# Redesigning a minibinder for a putative restriction endonuclease domain

The target is a putative restriction endonuclease domain-containing protein from a Deltaproteobacteria bacterium.

Target sequence: MNWEEACAAPSLLNLPYKIELNEWGTIMMSPVSLQHSYYAKEIGILLEEFLEGGFSLLEAAVETTKGTRVPDVAWFTREHWQKNKGNFAASTAPMICVEVLSPSNAWGEMEEKKALFFAAGAEEVWVCVPDGKMRFFTTNGEIKKSEIAPGFPLEIILD

Starting binder: MVEITEEDKEFIRLLKAAYPYFSPEDKRVYDRFKEFAKQLGVSFDNMVAIARFAQRVAEQYGEIEVAAPEAEFIVLMAKFKKALQ

Predicted complex (target, then binder):
Amino acid sequence: MNWEEACAAPSLLNLPYKIELNEWGTIMMSPVSLQHSYYAKEIGILLEEFLEGGFSLLEAAVETTKGTRVPDVAWFTREHWQKNKGNFAASTAPMICVEVLSPSNAWGEMEEKKALFFAAGAEEVWVCVPDGKMRFFTTNGEIKKSEIAPGFPLEIILD
Amino acid sequence: MVEITEEDKEFIRLLKAAYPYFSPEDKRVYDRFKEFAKQLGVSFDNMVAIARFAQRVAEQYGEIEVAAPEAEFIVLMAKFKKALQ
Repeated sequence: MNWEEACAAPSLLNLPYKIELNEWGTIMMSPVSLQHSYYAKEIGILLEEFLEGGFSLLEAAVETTKGTRVPDVAWFTREHWQKNKGNFAASTAPMICVEVLSPSNAWGEMEEKKALFFAAGAEEVWVCVPDGKMRFFTTNGEIKKSEIAPGFPLEIILD
Repeated sequence: MVEITEEDKEFIRLLKAAYPYFSPEDKRVYDRFKEFAKQLGVSFDNMVAIARFAQRVAEQYGEIEVAAPEAEFIVLMAKFKKALQ
């Protein structure tokens, strides 16, 4: 199946899963907890507080070399949004792609997703680990704080 | 969260009742899934109901990709469902 078909499938709507496609069009399903949703929402709000010239989106699908993958949060520049807003998925990755890691995700899976988003054109990929600590990555490896949003918090508080 | 249906409740009841009679391997699959639910902060019953959605998606579309504890549990549920027929 392709991403447009997945978006139109009634049986995939309103499930407690994040839906993605692998390179063969196989449905990938990851459970989403309330804690996961809280972190994603907070990160989206904070992105808009620390950055200008764009906005954050939750679960904005991205076409990659290995299927359609869905960052939990993404920062779209206004220009990138205008180019993609008519599509079911962005043809290239947003400037910042954020993954909220759940206990069900192996770190090896996260390494693969980072590589896919970078190959799709992301400048930074961020990871929020289950305790709310933020890790920031570029194509050159992990950095201590974002170069794009250097004031962004190193930890998201679970209230 | 997804509401547990009466069908889900009955299936869960039967599954739990059958647990003592599972093979050692099937017990390990069941126990691993119970731990997976705990790590997600979801009750076992709710996590079974959630996994039944994934099972139905797999039945409709053939193959799906999920985390290993869930994949193994979906196989166990399919085997158990067939045994109930």

Every structure and outcome here is a computed prediction, not a measurement.

## Step 1: A67→G and E70→D

The binder's A67 sits in a loop with no stable target contact, while E70, in helix 4, hydrogen-bonds to and rests against target Y17. The pair is predicted to impair binding severely, leaving no reliable placement on the target. Aspartate may fall short of Y17, and glycine may loosen the loop.

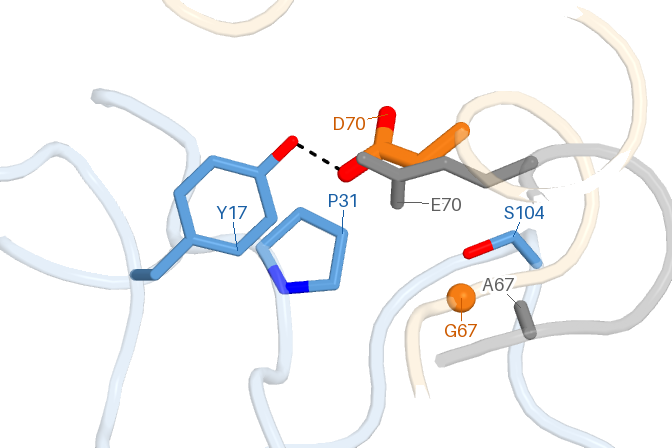
E70→D and A67→G near target Y17, P31 and S104, with old side chains gray, new ones orange and target residues blue. Dashes in these pictures mark polar contacts in a single prediction; only those that persist from model to model count as bonds in the text.

## Step 2: A54→E and A67→L

A54, in helix 3, lies against target Y17 and M29, and A67 has no regular partner. This variant ranks far worse and cannot be docked convincingly. Burying a charge against an aromatic ring and a methionine is probably costly, though the bulkier loop residue could also matter.

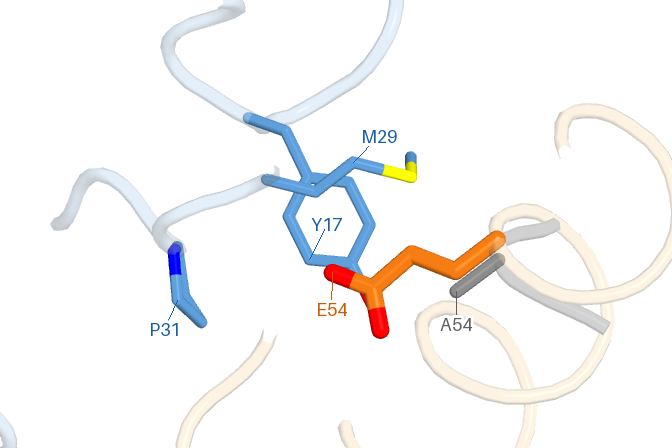
A54→E, overlaid on the earlier pose, with target Y17, M29 and P31.

## Step 3: A54→K and E70→Q

Both original residues touch target Y17, and A54 also meets M29. The model finds binding much less likely and settles on no clear pose. Position 54 may dislike charge of either sign, although neutralizing E70 could weaken its hydrogen bond too.

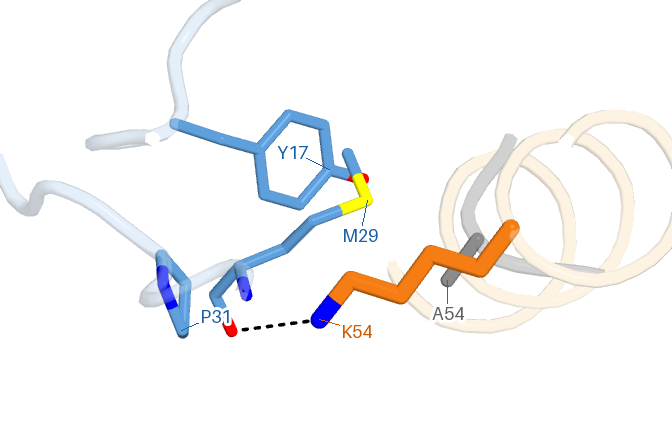
A54→K with target Y17, M29 and P31.

## Step 4: F36→N and E65→F

F36, in helix 2, covers target P31 and S104. Loop residue E65 hydrogen-bonds to target N22, leans on M28, and pairs its backbone with I27 and M29. The substitutions are predicted to be very harmful, and no dependable complex emerges. Asparagine gives up a broad nonpolar face, while phenylalanine cannot bond to N22; either could contribute.

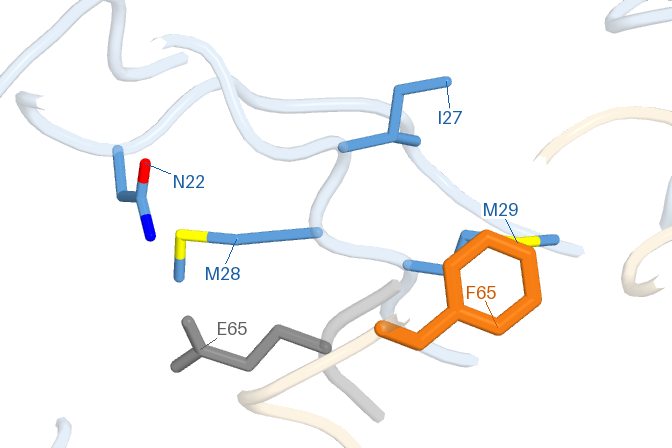
E65→F with target N22, I27, M28 and M29.

## Step 5: A51→F and F53→L

In helix 3, A51 only grazes target Y17, and F53 rests on L15. The design is predicted to bind far worse, with its position uncertain. Alanine's light contact need not mean spare room, so a ring at 51 may crowd the interface.

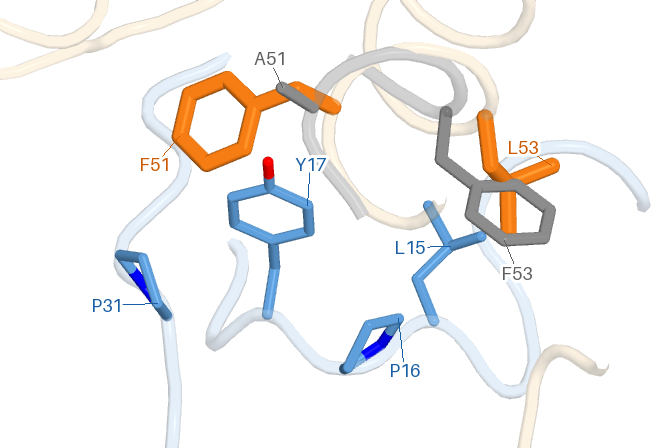
F53→L and A51→F, overlaid on the earlier pose, with target L15, P16, Y17 and P31.

## Step 6: F36→L and Y61→N

F36 contacts target P31 and S104. Y61, in helix 3, lies against target M1 and I27 and hydrogen-bonds to S11. The result ranks much worse, without a trustworthy pose. Both aromatic rings are gone, and asparagine probably cannot match tyrosine's combination of reach and packing.

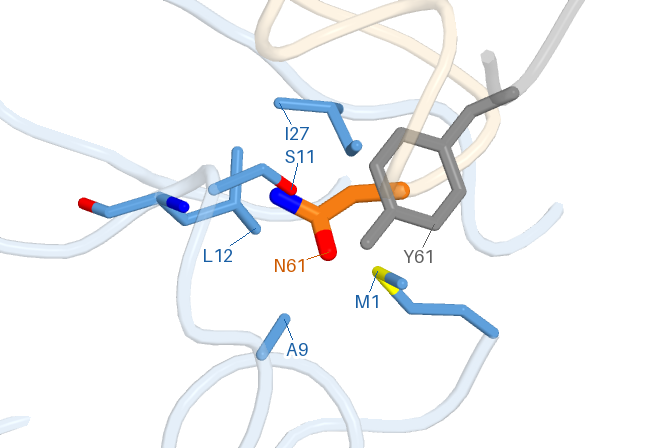
Y61→N, overlaid on the earlier pose, with target M1, A9, S11, L12 and I27.

## Step 7: A51→F and E65→I

A51 brushes target Y17, while E65 holds the target strand around M28 and bonds to N22. By the model, this variant is far less likely to bind, and its docking is unresolved. Phenylalanine at 51 is again a suspect, but isoleucine also removes a polar contact.

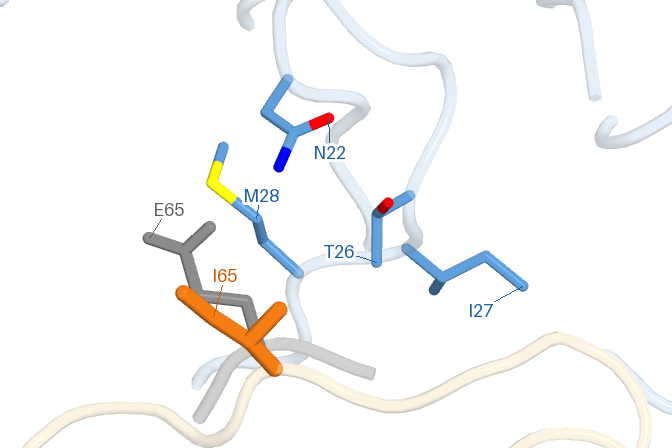
E65→I with target N22, T26, I27 and M28.

## Step 8: V2→T and E70→Y

V2, in the binder's opening loop, touches target P16, and E70 bonds to Y17. The pair is predicted to impair binding, so the starting design remains the running best.

T2 merely skims target N14 and P16. Y70 leaves Y17 for target P31, which loses its contacts with binder F36, L40 and M47. The tyrosine seems to displace useful packing, and new contacts from L40 to target P103 and F53 to P16 apparently do not compensate.

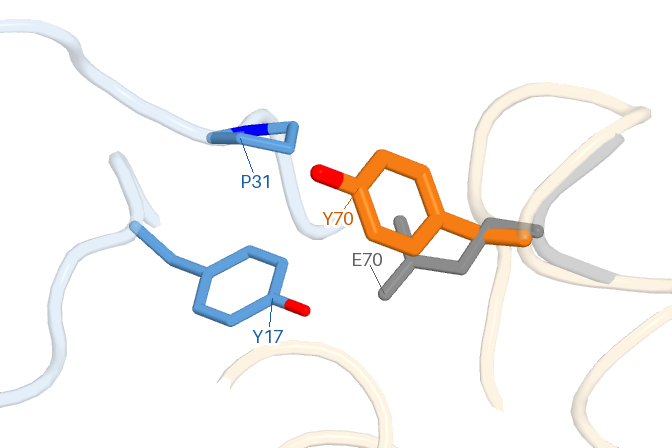
E70→Y with target Y17 and P31.

## Step 9: F53→L and I64→V

F53 rests on target L15, and loop residue I64 on M29. These substitutions are predicted to improve binding, and the variant becomes the running best.

L53 touches both target L15 and P16, while V64 keeps M29. Smaller nonpolar side chains may fit more snugly, though neither can take sole credit. Since F53→L works in this pairing, A51→F is the likelier culprit in step 5.

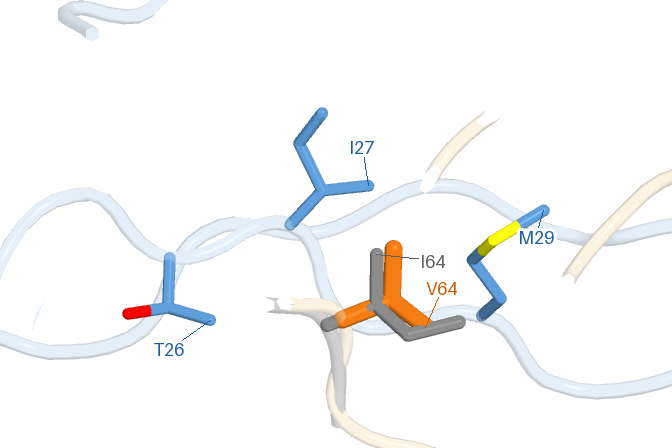
I64→V with target T26, I27 and M29.

## Step 10: E65→M and V66→F

E65 bonds to target N22 and the neighboring strand, while V66, in the same loop, now only grazes M29. The variant ranks worse than the running best.

M65 keeps the backbone pairing and touches target T26 and M28, but loses N22. F66 settles on M29, while binder A54 loses that residue, L53 loses target P16 and V57 loses L12. Despite gains elsewhere, the ring may be nudging helix 3 out of place.

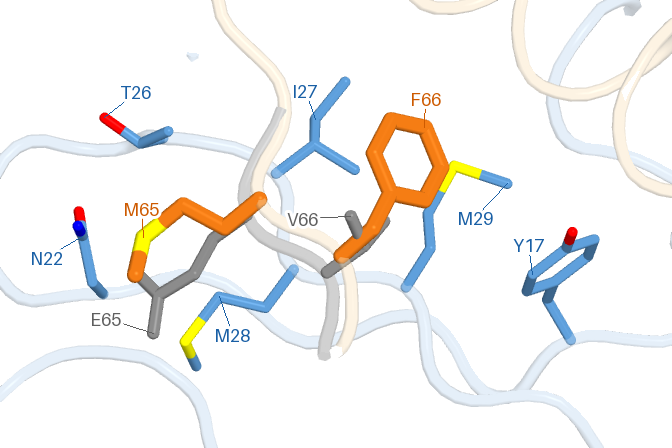
E65→M and V66→F with target Y17, N22, T26, I27, M28 and M29.

## Step 11: Q39→V and A51→L

Q39, in helix 2, now touches target P103, and A51 sits lightly beside Y17. The change is predicted to be very harmful, with no credible pose. Extra bulk at 51 is again a plausible cause, though valine may also be too short to reach P103.

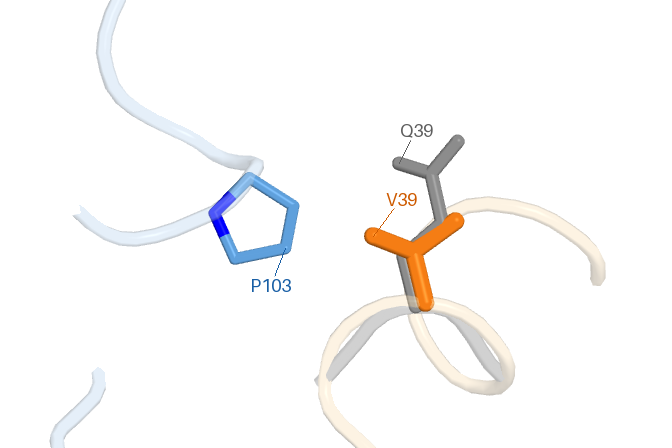
Q39→V, overlaid on the earlier pose, with target P103.

## Step 12: L40→F and L53→I

L40, in helix 2, contacts target P31, and L53 contacts L15 and P16. This design is predicted to bind better and takes over as the running best.

F40 spans target P31 and P103, and I53 adds Y17 to its partners. Binder F36 shifts from P31 to P103, and V66 regains M29. Aromatic rings stack well on prolines, which may explain part of the gain, but the isoleucine could matter as much.

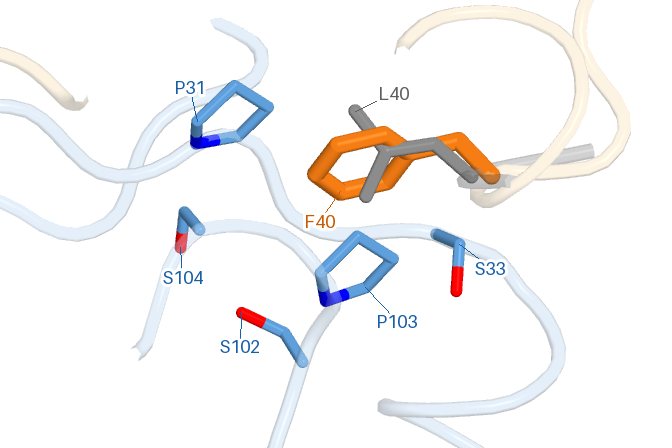
L40→F with target P31, S33, S102, P103 and S104.

## Step 13: I50→M and A54→M

I50, in helix 3, lies on target P16 and Y17, with a backbone hydrogen bond to Y17. A54 meets Y17 and M29. The model rates the variant less likely to bind.

Both methionines keep those contacts, and M50 adds target P31. However, binder I53 loses P16 and Y17, and Q39 loses P103, as F40 picks up target V32 and S33. The longer side chains appear to shift their neighbors' packing.

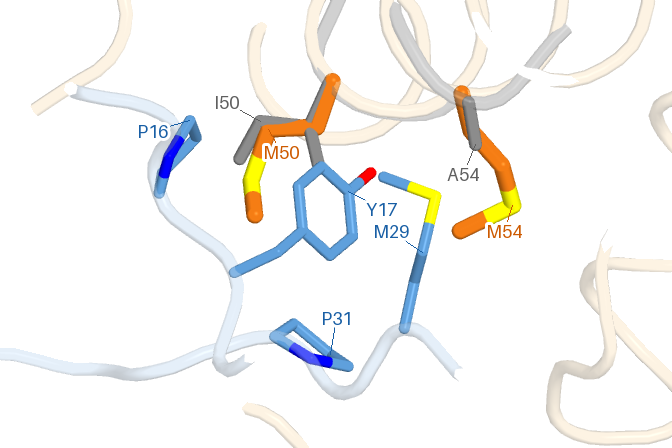
I50→M and A54→M with target P16, Y17, M29 and P31.

## Step 14: E63→A and A67→L

In the binder's loop, E63 touches target T26, and A67 now touches S104. The pair ranks far worse, and the complex becomes uncertain. Leucine at 67 also appeared in step 2, suggesting limited room, though losing the T26 contact may contribute.

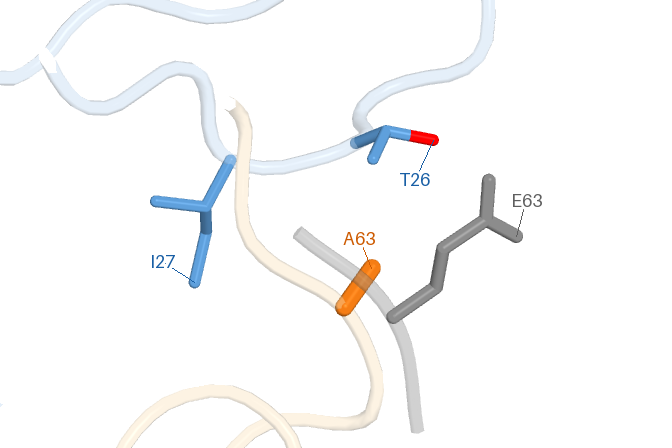
E63→A, overlaid on the earlier pose, with target T26 and I27.

## Step 15: Q39→M and M47→Q

Q39 contacts target P103, and M47, in helix 3, covers P31. The substitutions are predicted to be harmful.

M39 moves to target S104, Q47 hardly reaches P31, and binder F36 and F40 both lose P103. Y61 gains target L12, but V66 loses M29. A polar amide is probably a poorer partner for proline than methionine is.

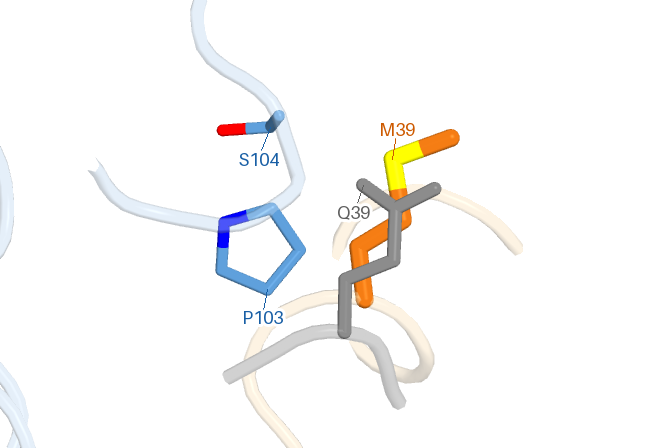
Q39→M with target P103 and S104.

## Step 16: A51→M and A67→N

A51 skims target Y17, and A67 rests against S104. Predicted binding is far worse, with no well-defined pose. Both substitutions enlarge an alanine, so crowding is plausible at either site. Size cannot be the whole story at 67, where the glycine variant also ranks poorly.

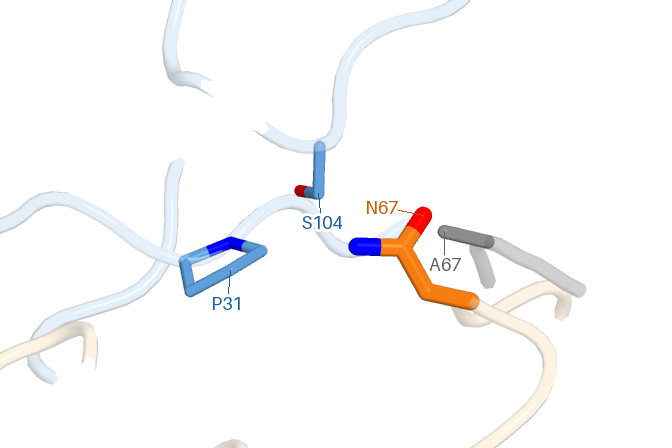
A67→N with target P31 and S104.

## Step 17: V57→Q and E65→Q

V57, in helix 3, nestles against target L12 and M29, and E65 bonds to N22 and the adjacent strand. The pair is predicted to impair binding greatly, and the model finds no convincing arrangement. Q57 puts a polar group into a greasy patch. That seems the likelier cause, since the pose survives without glutamate at 65 in step 10.

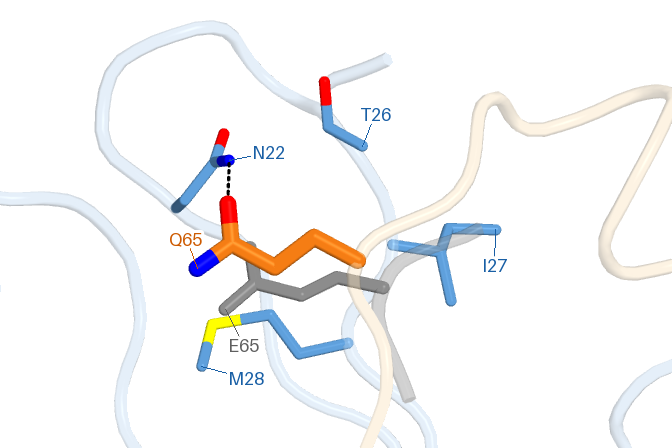
E65→Q with target N22, T26, I27 and M28.

## What this target wants

The best design comes from step 12. It carries L40→F, F53→I and I64→V, has a confidently modelled interface, and ranks far better than the start.

Final binder: MVEITEEDKEFIRLLKAAYPYFSPEDKRVYDRFKEFAKQFGVSFDNMVAIARIAQRVAEQYGEVEVAAPEAEFIVLMAKFKKALQ

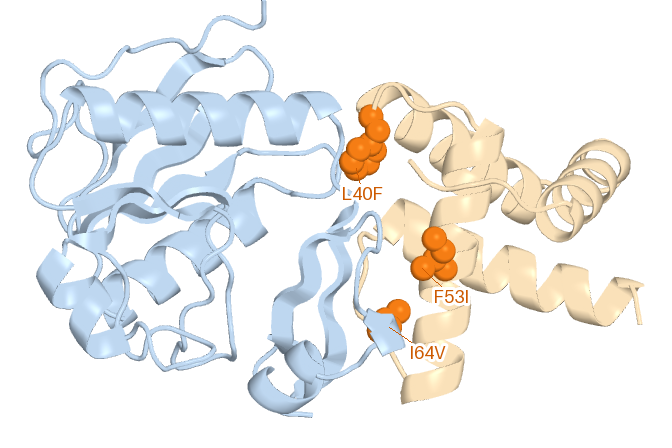
The final complex, with the target pale blue, the binder pale orange and side chains that differ from the start as orange spheres.

The predictions favor nonpolar cover for target P31 and P103, supplied by binder F36, F40 and M47, with Q39 alongside. On helix 3, they favor compact hydrophobic residues: I50 and I53 around target P16 and Y17, and A54 and V57 against M29. V64 and V66 also meet M29 from the loop.

Polar contacts complete the favored interface. Binder E65 pairs its backbone with target I27 and M29 and bonds to N22, Q60 and Y61 bond to target S11, and E70 bonds to target Y17.

The predictions disfavor bulk at binder position 51, charge at 54, polar residues at 47 and 57, and replacing F36, Y61, E65, A67 or E70. Because every substitution comes with a partner, these lessons are inferences. The favored changes are modest nonpolar swaps that extend packing while preserving the hydrogen bonds.